# Editing a minibinder against a Caldicellulosiruptor metallo-hydrolase

The target was an MBL fold metallo-hydrolase from Caldicellulosiruptor.

Target sequence: MFFKCIEVGDILTNCYIFGEKEVVIIDPGDDATKIESVIVENKLVPCAILLTHGHFDHILGCHYLKQRFKLPIYAHENEKEILLNPAYNLSYIVGCEVTINCDGYFKEGDVLEFGDLSFKVIHTPGHTPGSSCFLYGSNILFSGDTLFKDSYGRCDLPLGDERQIFESIKNKLLTLPKSTKVYPGHGIPTTIGDELKNF

Starting binder: DQAAYDEFVRTVDENRPEAERNERVADALIQLAFRMWRYLPETGSGTSRENNRLSLGTVDAVYDLALAKLRARARQ

Backbone model:
């Protein structure tokens, strides 16, 4: 099992490379050549880019990595508006205009399979309409910007919804086993059990 | 360190109303945030939980400024 977190970009997004020899790249937010170096130096076979959501700090490495490794990019079907609008994904705001046209879209409850890897998609809207988490087995959750250590995603950016994020967290994430490790889009990892006490 | 982070947060808060009215002010503050962020983690000390709070707070500050810039543009 290969599992690495690379902090990328100007606000240190957690990019995850996860798998065995075949790996997925989760939220390649920036620093695509640094991500590439990890893949090449460890002789990994990247299979896909998975996006938890489409804000600029999670997507800026997508084009380079897609071309370099011939990768499909996947996001939730409800994230299209964010991904296709530089003002909504905030790339325009920070001086770059990036849009992502994904190669495929997933929805709630989909199981994403890449070789021996299998992830359950949990649609957790609120931070963005298509914000999603990826559950590997019962014990590893990639939460994007929905759930952090001692915090949760803000809902005041374009298309955010505070009621939705609380419903997503309470009804879909806090019901997971307490020992489930949470690997967020920013900051340090946590567990469902540790965050349960904050809600 | 903590003093530099506190001054950065205060600067953002004090200038947010102007950033909401002036896209160039928002741009300047975003660039300041990127520079402060790059240096804070390298000189950081404190607990893992404290470092996590500073990291998330810096991300929030950048998004606060991005939102201010969107509002400034919408008023044009």
């Amino acid at each position: 099992m290969f599992f690495k977190c690379i902090e990328v970009g100007d606000i240190l997004t957690n990019c995850y490379i996860f798998g065995e020899k075949e790996v997925v790249i989760i939220d390649p937010g920036d620093d695509a050549t640094k991500i590439e170096s990890v893949i090449v130096e460890n002789k990994l076979v990247p299979c896909a880019i998975l996006l938890t959501h489409g804000h600029f700090d999670h997507i800026l490495g997508c084009h380079y990595l897609k071309q370099r490794f011939k990768l499909p990019i996947y996001a939730h079907e409800n994230e299209k508006e964010i991904l296709l609008n530089p003002a909504y994904n905030l790339s325009y705001i920070v001086g770059c205009e990036v849009t992502i046209n994904c190669d495929g879209y997933f929805k709630e409850g989909d199981v994403l399979e890449f070789g021996d890897l299998s992830f359950k998609v949990i649609h957790t809207p609120g931070h963005t309409p298509g914000s999603s988490c990826f559950l590997y087995g019962s014990n590893i959750l990639f939460s994007g910007d929905t759930l952090f250590k001692d915090s949760y995603g803000r809902c005041d950016l374009p298309l955010g919804d505070e009621r939705q994020i609380f419903e997503s967290i309470k009804n879909k994430l806090l019901t997971l086993p307490k020992s489930t490790k949470v690997y967020p889009g920013h900051g340090i990892p946590t567990t469902i059990g540790d965050e349960l006490k904050n809600f | 360190d903590q003093a530099a982070y506190d001054e950065f947060v205060r600067t953002v808060d004090e200038n947010r109303p102007e950033a909401e009215r002036n896209e160039r002010v928002a741009d300047a503050l975003i660039q300041l945030a990127f520079r402060m962020w790059r240096y804070l983690p390298e000189t950081g000390s404190g607990t893992s939980r404290e470092n996590n709070r500073l990291s998330l707070g810096t991300v929030d500050a950048v998004y606060d400024l991005a939102l201010a810039k969107l509002r400034a543009r919408a008023r044009q």

All structures and binding changes described here were predicted by a computational model, not measured.

## F34Y

Binder F34, on helix 2, rested against target D10, I11 and V94. Replacing it with tyrosine was predicted to destabilize the complex, so the starting design remained the baseline. Y34 kept only the D10 contact, suggesting that the added hydroxyl suited this partly hydrophobic patch poorly.

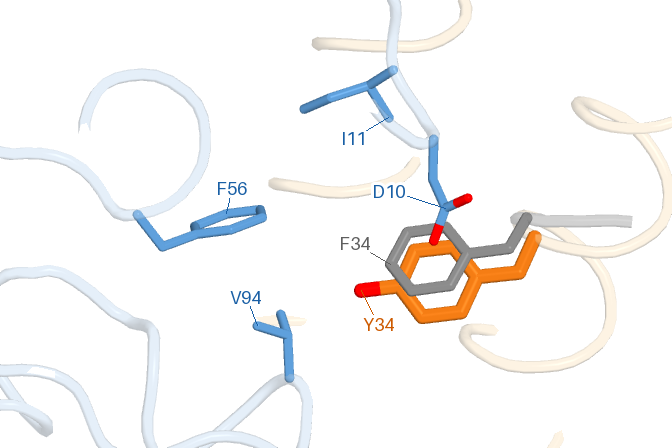
F34Y near target D10, I11, F56 and V94, with the old side chain gray, the new one orange and target residues blue. In every panel, a dashed line is a polar contact in that particular model; the text goes by what most predictions agree on, which may be fewer bonds.

## F34H

The next variant put histidine in place of the same phenylalanine. The predicted effect was negative. H34 hydrogen-bonded to target D10 but left I11 and V94, and the polar bond apparently could not repay the lost hydrophobic packing.

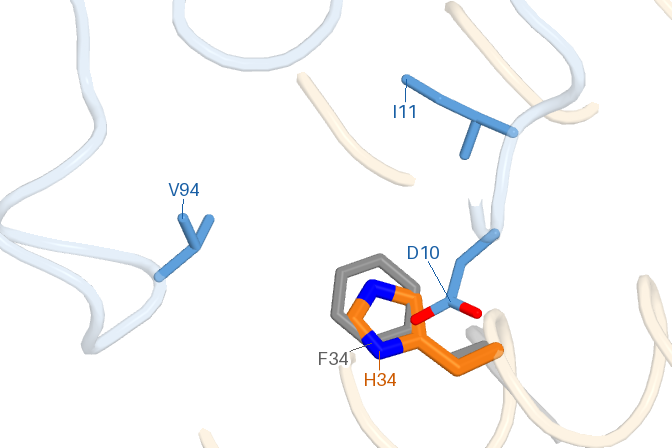
F34H beside target D10, I11 and V94.

## R49W + L67P

On binder helix 3, R49 formed a salt bridge with target D150 near the like-charged K149, while L67 touched target D156. The calculation disfavored the paired edits. W49 lay against K149 and D150 without the bridge, and P67 made no lasting contact. Either the lost charge pair or proline's tendency to disrupt helices could have been responsible.

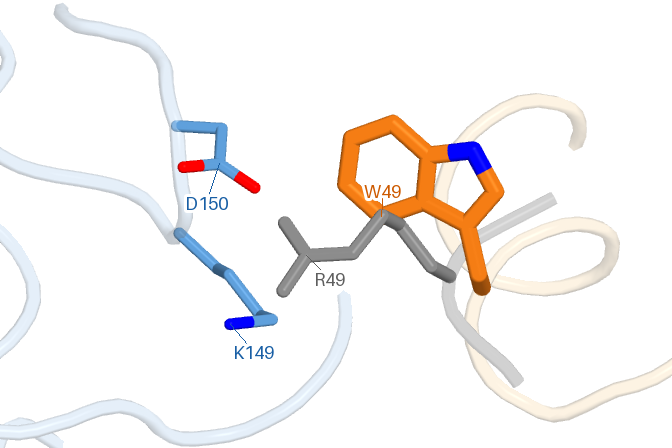
R49W with target K149 and D150.

## P41K

Binder P41, in helix 2, only grazed target L12. Lysine here was predicted to stabilize the complex, and the variant became the baseline. K41 packed against L12, despite the nearby positive charge of target K34. Other contacts shifted: binder I30 reached target I93, and binder L67 moved from target D156 to L157. Removing a helical proline may have let the binder settle better.

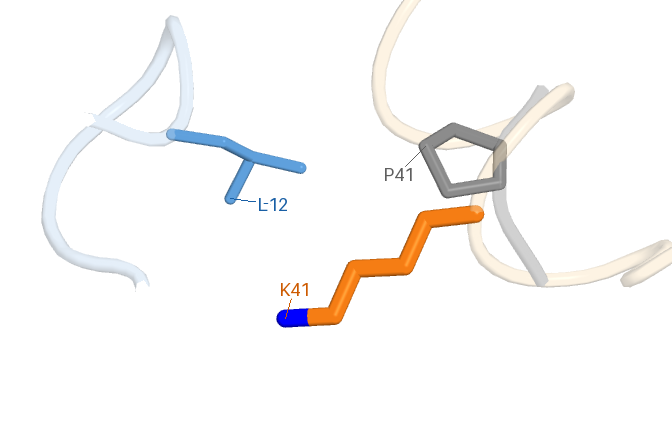
P41K next to target L12.

## N52M + L70F

Binder N52 lay against target I188 and hydrogen-bonded to its backbone; binder L70 touched target A87 and Y92. The predicted effect of replacing both was strongly negative. The model could not place this variant reliably, so there were no contacts to explain the result or divide it between the edits.

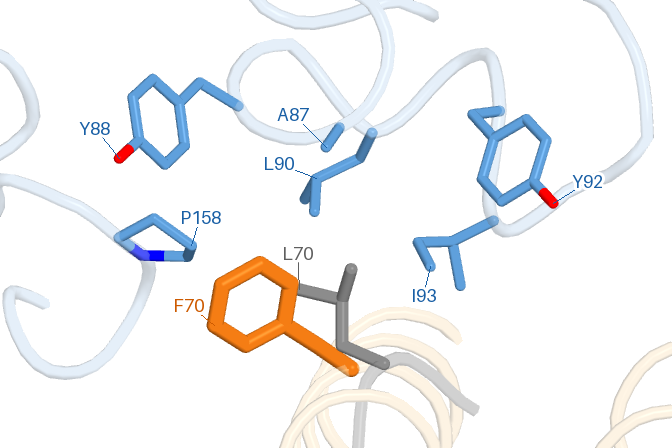
L70F among target A87, Y92, I93 and P158.

## F34Y on the P41K baseline

Tyrosine was tried again at binder F34, which now contacted target D10 and I11. The calculation disfavored it. Y34 merely brushed D10 and lost I11, again suggesting a preference for the nonpolar ring.

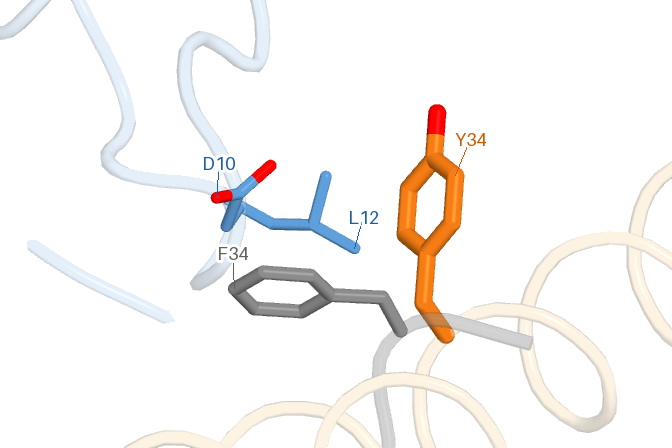
F34Y near target D10 and L12, with the old binder superimposed on the new pose.

## R49N

This edit changed binder R49 alone, a residue paired with target D150 close to K149 and K197. Asparagine was predicted to destabilize the complex. N49 scarcely reached target K149 and I188, and the salt bridge was gone. That attraction probably outweighed arginine's repulsion by the neighboring lysines.

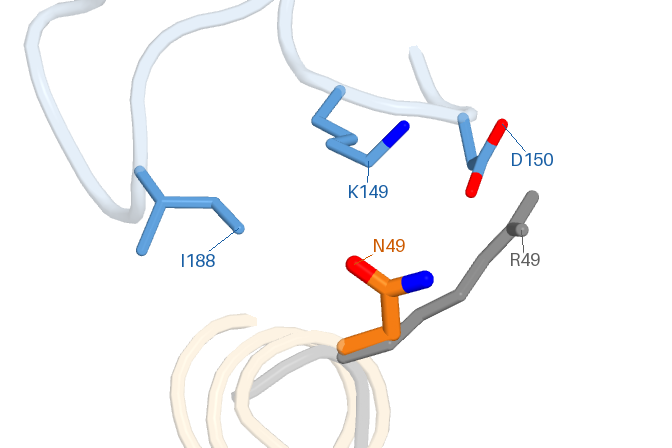
R49N with target K149, D150 and I188.

## Y63K

Binder Y63 sat among target H55, F56, D57, L90, R154 and L157, hydrogen-bonding to D57. Lysine was heavily disfavored by the calculation. K63 formed a salt bridge with D57 and still touched F56, R154 and L157, but lost H55 and L90. A flexible chain seemed a poor substitute for a broad ring in this pocket, even with a complementary charge.

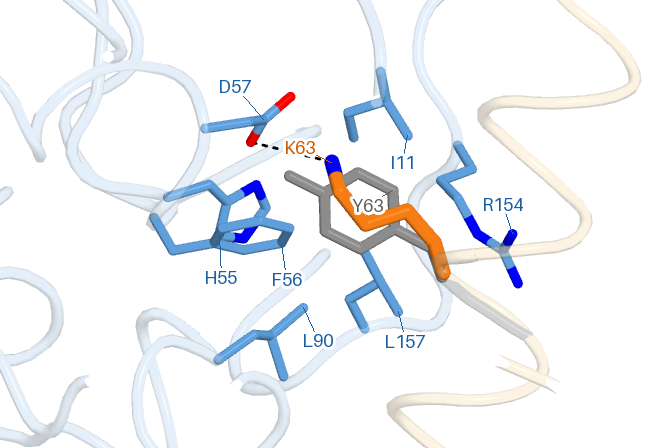
Y63K amid target H55, F56, D57, L90, R154 and L157.

## L67D

Aspartate replaced binder L67, which leaned on target L157. The predicted effect was negative. D67 lost that contact and only skimmed target Y92, probably because a short, charged group could not reproduce the packing between two leucines.

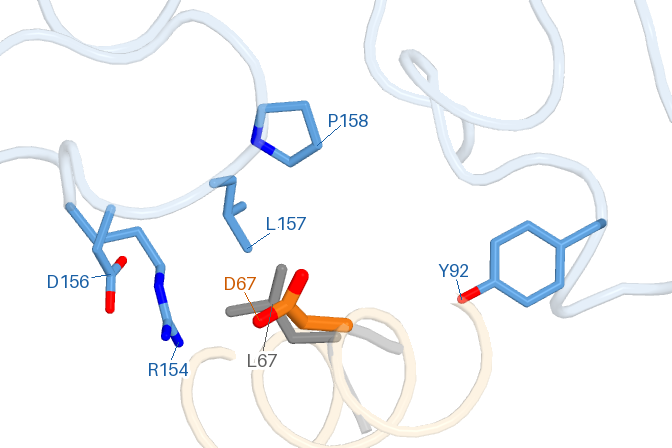
L67D near target Y92, D156, L157 and P158.

## L67Y + L70A

Binder L67 contacted target L157, while binder L70 met target A87 and Y92. Together, these edits were predicted to destabilize the complex. Y67 lay against target P158 instead of L157; A70 kept its packing and backbone hydrogen bond with Y92 but lost A87. Either loss might have mattered.

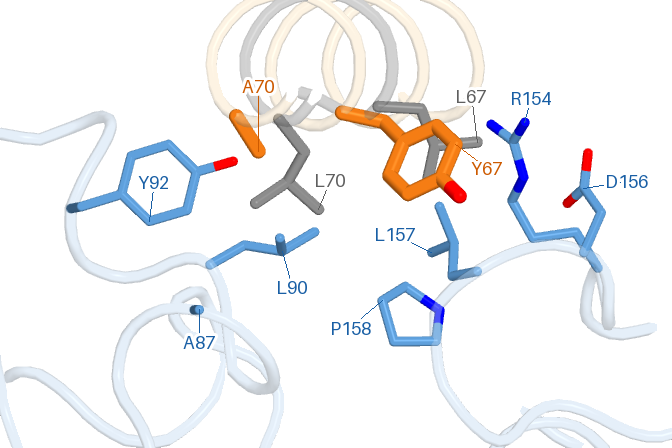
L67Y + L70A with target A87, Y92, L157 and P158.

## F34I

Isoleucine took the place of binder F34 beside target D10 and I11. This variant was disfavored by the calculation. I34 touched D10 alone, so hydrophobicity by itself appeared insufficient. Every replacement tried here lost I11, pointing to phenylalanine's shape and reach as well as its nonpolar character.

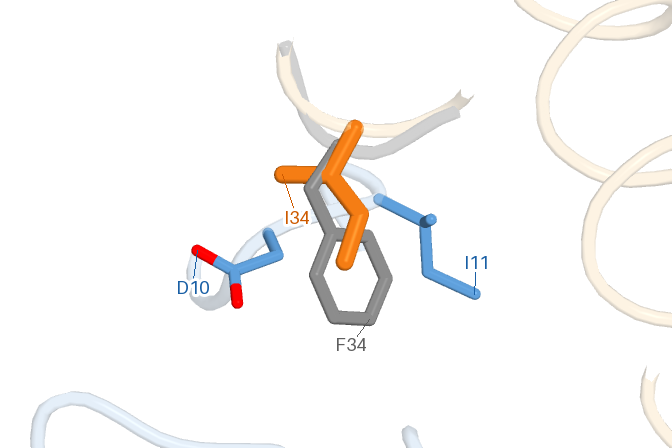
F34I beside target D10 and I11.

## Y63E + K69E

Glutamates replaced binder Y63, in the pocket around target D57, and binder K69, which touched target Y92. The pair was predicted to destabilize the complex greatly. E63 bridged to target R154 but sat near the acidic D57 and D145, while binder D60 lost its own bridge to R154. E69 contacted target I93. Repulsion and loss of the ring were plausible causes, although neither edit was tested alone.

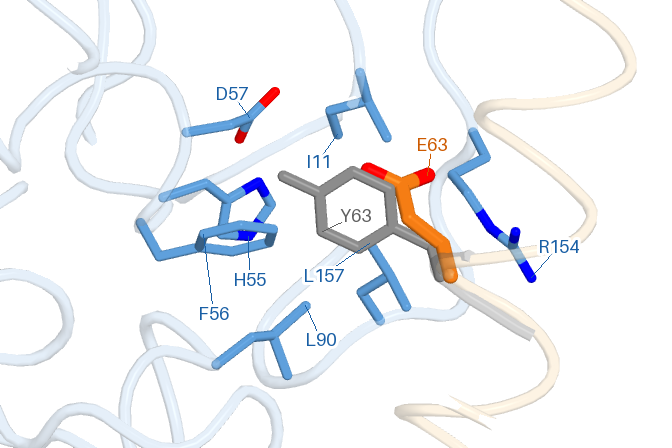
Y63E among target H55, F56, D57, R154 and L157.

## L56F

Binder L56 nestled against target F148 and H186. Enlarging it to phenylalanine had a strongly negative predicted effect. The ring kept both partners and added target G187, but binder F34 lost target I11 and binder R49 lost its bridge to target D150. The extra bulk may have shifted the binder away from useful contacts elsewhere.

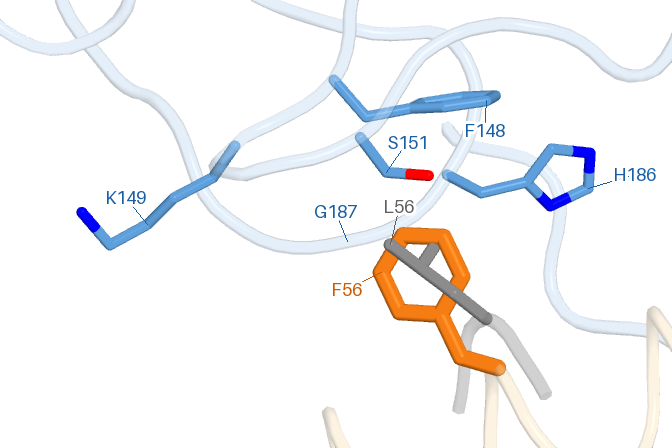
L56F with target F148, H186 and G187.

## R38A

Binder R38 made only marginal contact with target D10. The calculation disfavored trimming it to alanine. A38 had no persistent partner, and binder Y63 lost packing against target H55 and D57. Arginine may have offered an electrostatic attraction to D10 that needed little direct contact.

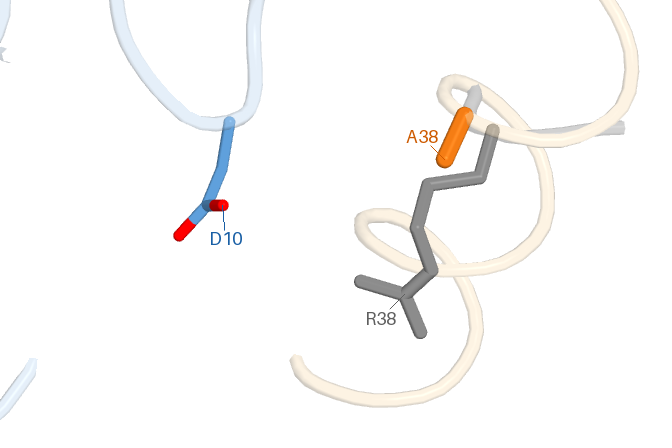
R38A near target D10.

## R53M + D64Q

Binder R53 had no consistent target contact, whereas binder D64 formed a salt bridge with target R154 near the like-charged D156. This combination was strongly disfavored by the calculation. No dependable binding geometry emerged, leaving the cause unresolved, although glutamine could not have kept the salt bridge.

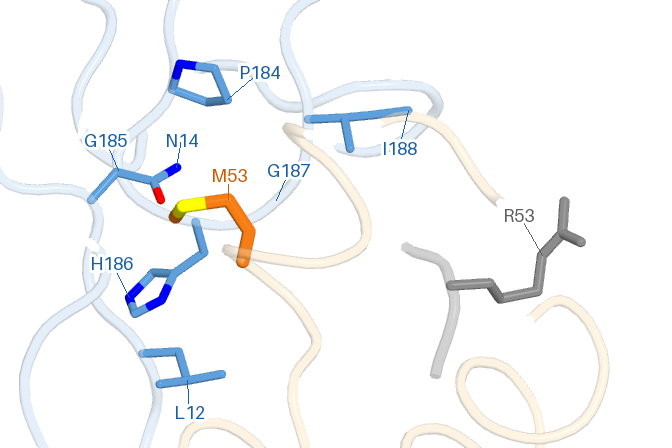
R53M near target N14, H186, G187 and I188, with the variant superimposed on the earlier design's pose.

## S55R + L70R

Arginines replaced binder S55, which had no regular partner, and binder L70, which touched target A87 and Y92. The predicted effect was positive, and both edits joined P41K in the baseline. R55 formed a salt bridge with target E7, while R70 stayed against Y92. Reaching E7 with a long, positive side chain was a likely benefit, but the two contributions were not separated.

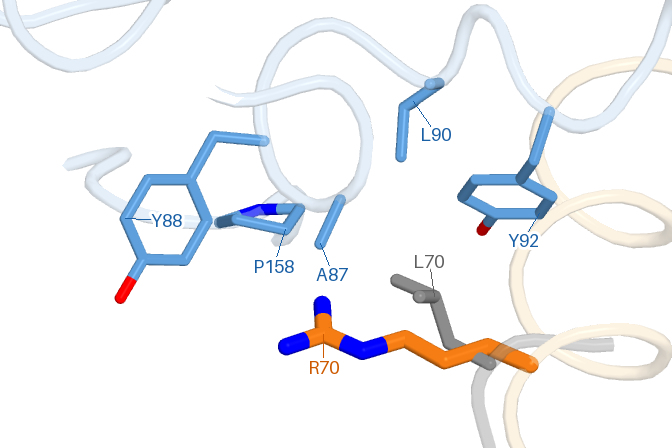
L70R beside target A87, Y88 and Y92.

## W37L

Binder W37 packed against target I11 and L12 and hydrogen-bonded to the I11 backbone. Leucine was predicted to stabilize the complex greatly and was carried into the baseline. L37 retained only the I11 packing. Elsewhere, binder R70 gained a hydrogen bond to the target A87 backbone, while binder R38 lost a salt bridge to target D10 and binder Y63 lost target H55. The smaller residue may have eased crowding, but the contacts alone did not explain so large a gain.

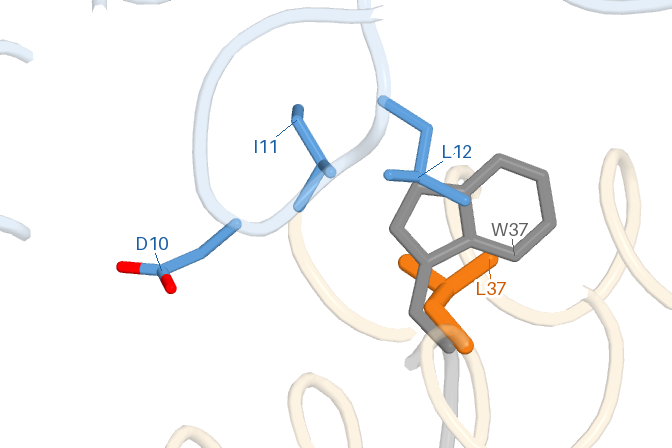
W37L with target D10, I11 and L12.

## S48A

Binder S48, in a loop, lightly brushed target I188. With alanine, the predicted effect was essentially neutral, and the edit was not kept. A48 made the same glancing contact, suggesting that the serine hydroxyl contributed little.

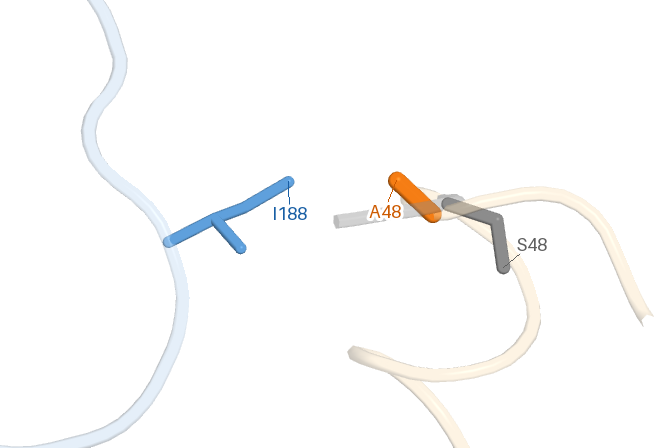
S48A near target I188.

## The final design and the target's preferences

The best design combined P41K + S55R + L70R + W37L. The calculation strongly favored it over the starting binder and modelled its interface with confidence.

Final binder: DQAAYDEFVRTVDENRPEAERNERVADALIQLAFRMLRYLKETGSGTSRENNRLRLGTVDAVYDLALAKRRARARQ

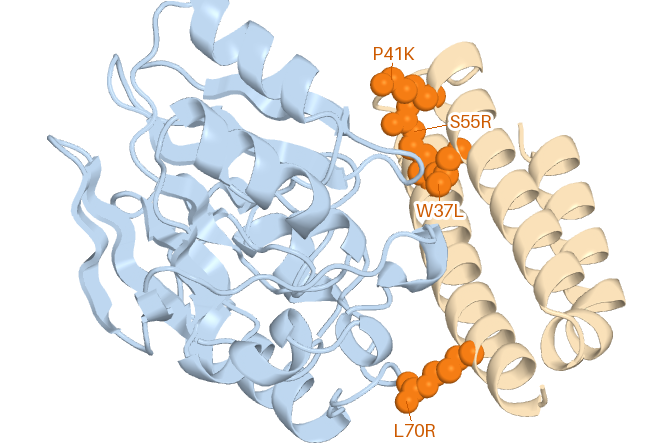
The whole final complex, with the target pale blue, the binder pale orange and side chains that differ from the start as orange spheres.

Along binder helix 3, the predictions favored tyrosine at 63, with its ring in the pocket and a hydrogen bond to target D57. They favored leucine at 56 against target F148 and H186, and at 67 against target L157. On helix 2, they preferred phenylalanine at 34 and leucine over tryptophan at 37. Both met target I11, as did the unedited binder V59 and V62.

Around this core, the favored designs placed long, positive side chains near target acids: binder K41 and R55 by E7, R49 by D150, and R38 toward D10. Binder R70 lay against target Y92, though its benefit was never isolated from that of R55. Binder D60 and D64 paired with target R154, and binder N52 bonded to the target I188 backbone, but none of these three was edited alone.

The predictions argued against charged replacements at binder 63, extra bulk at 56, aspartate at 67, removing the arginines at 38 or 49, and edits at 34 that gave up target I11. A new hydrogen bond or salt bridge was not enough when it cost well-fitted core packing.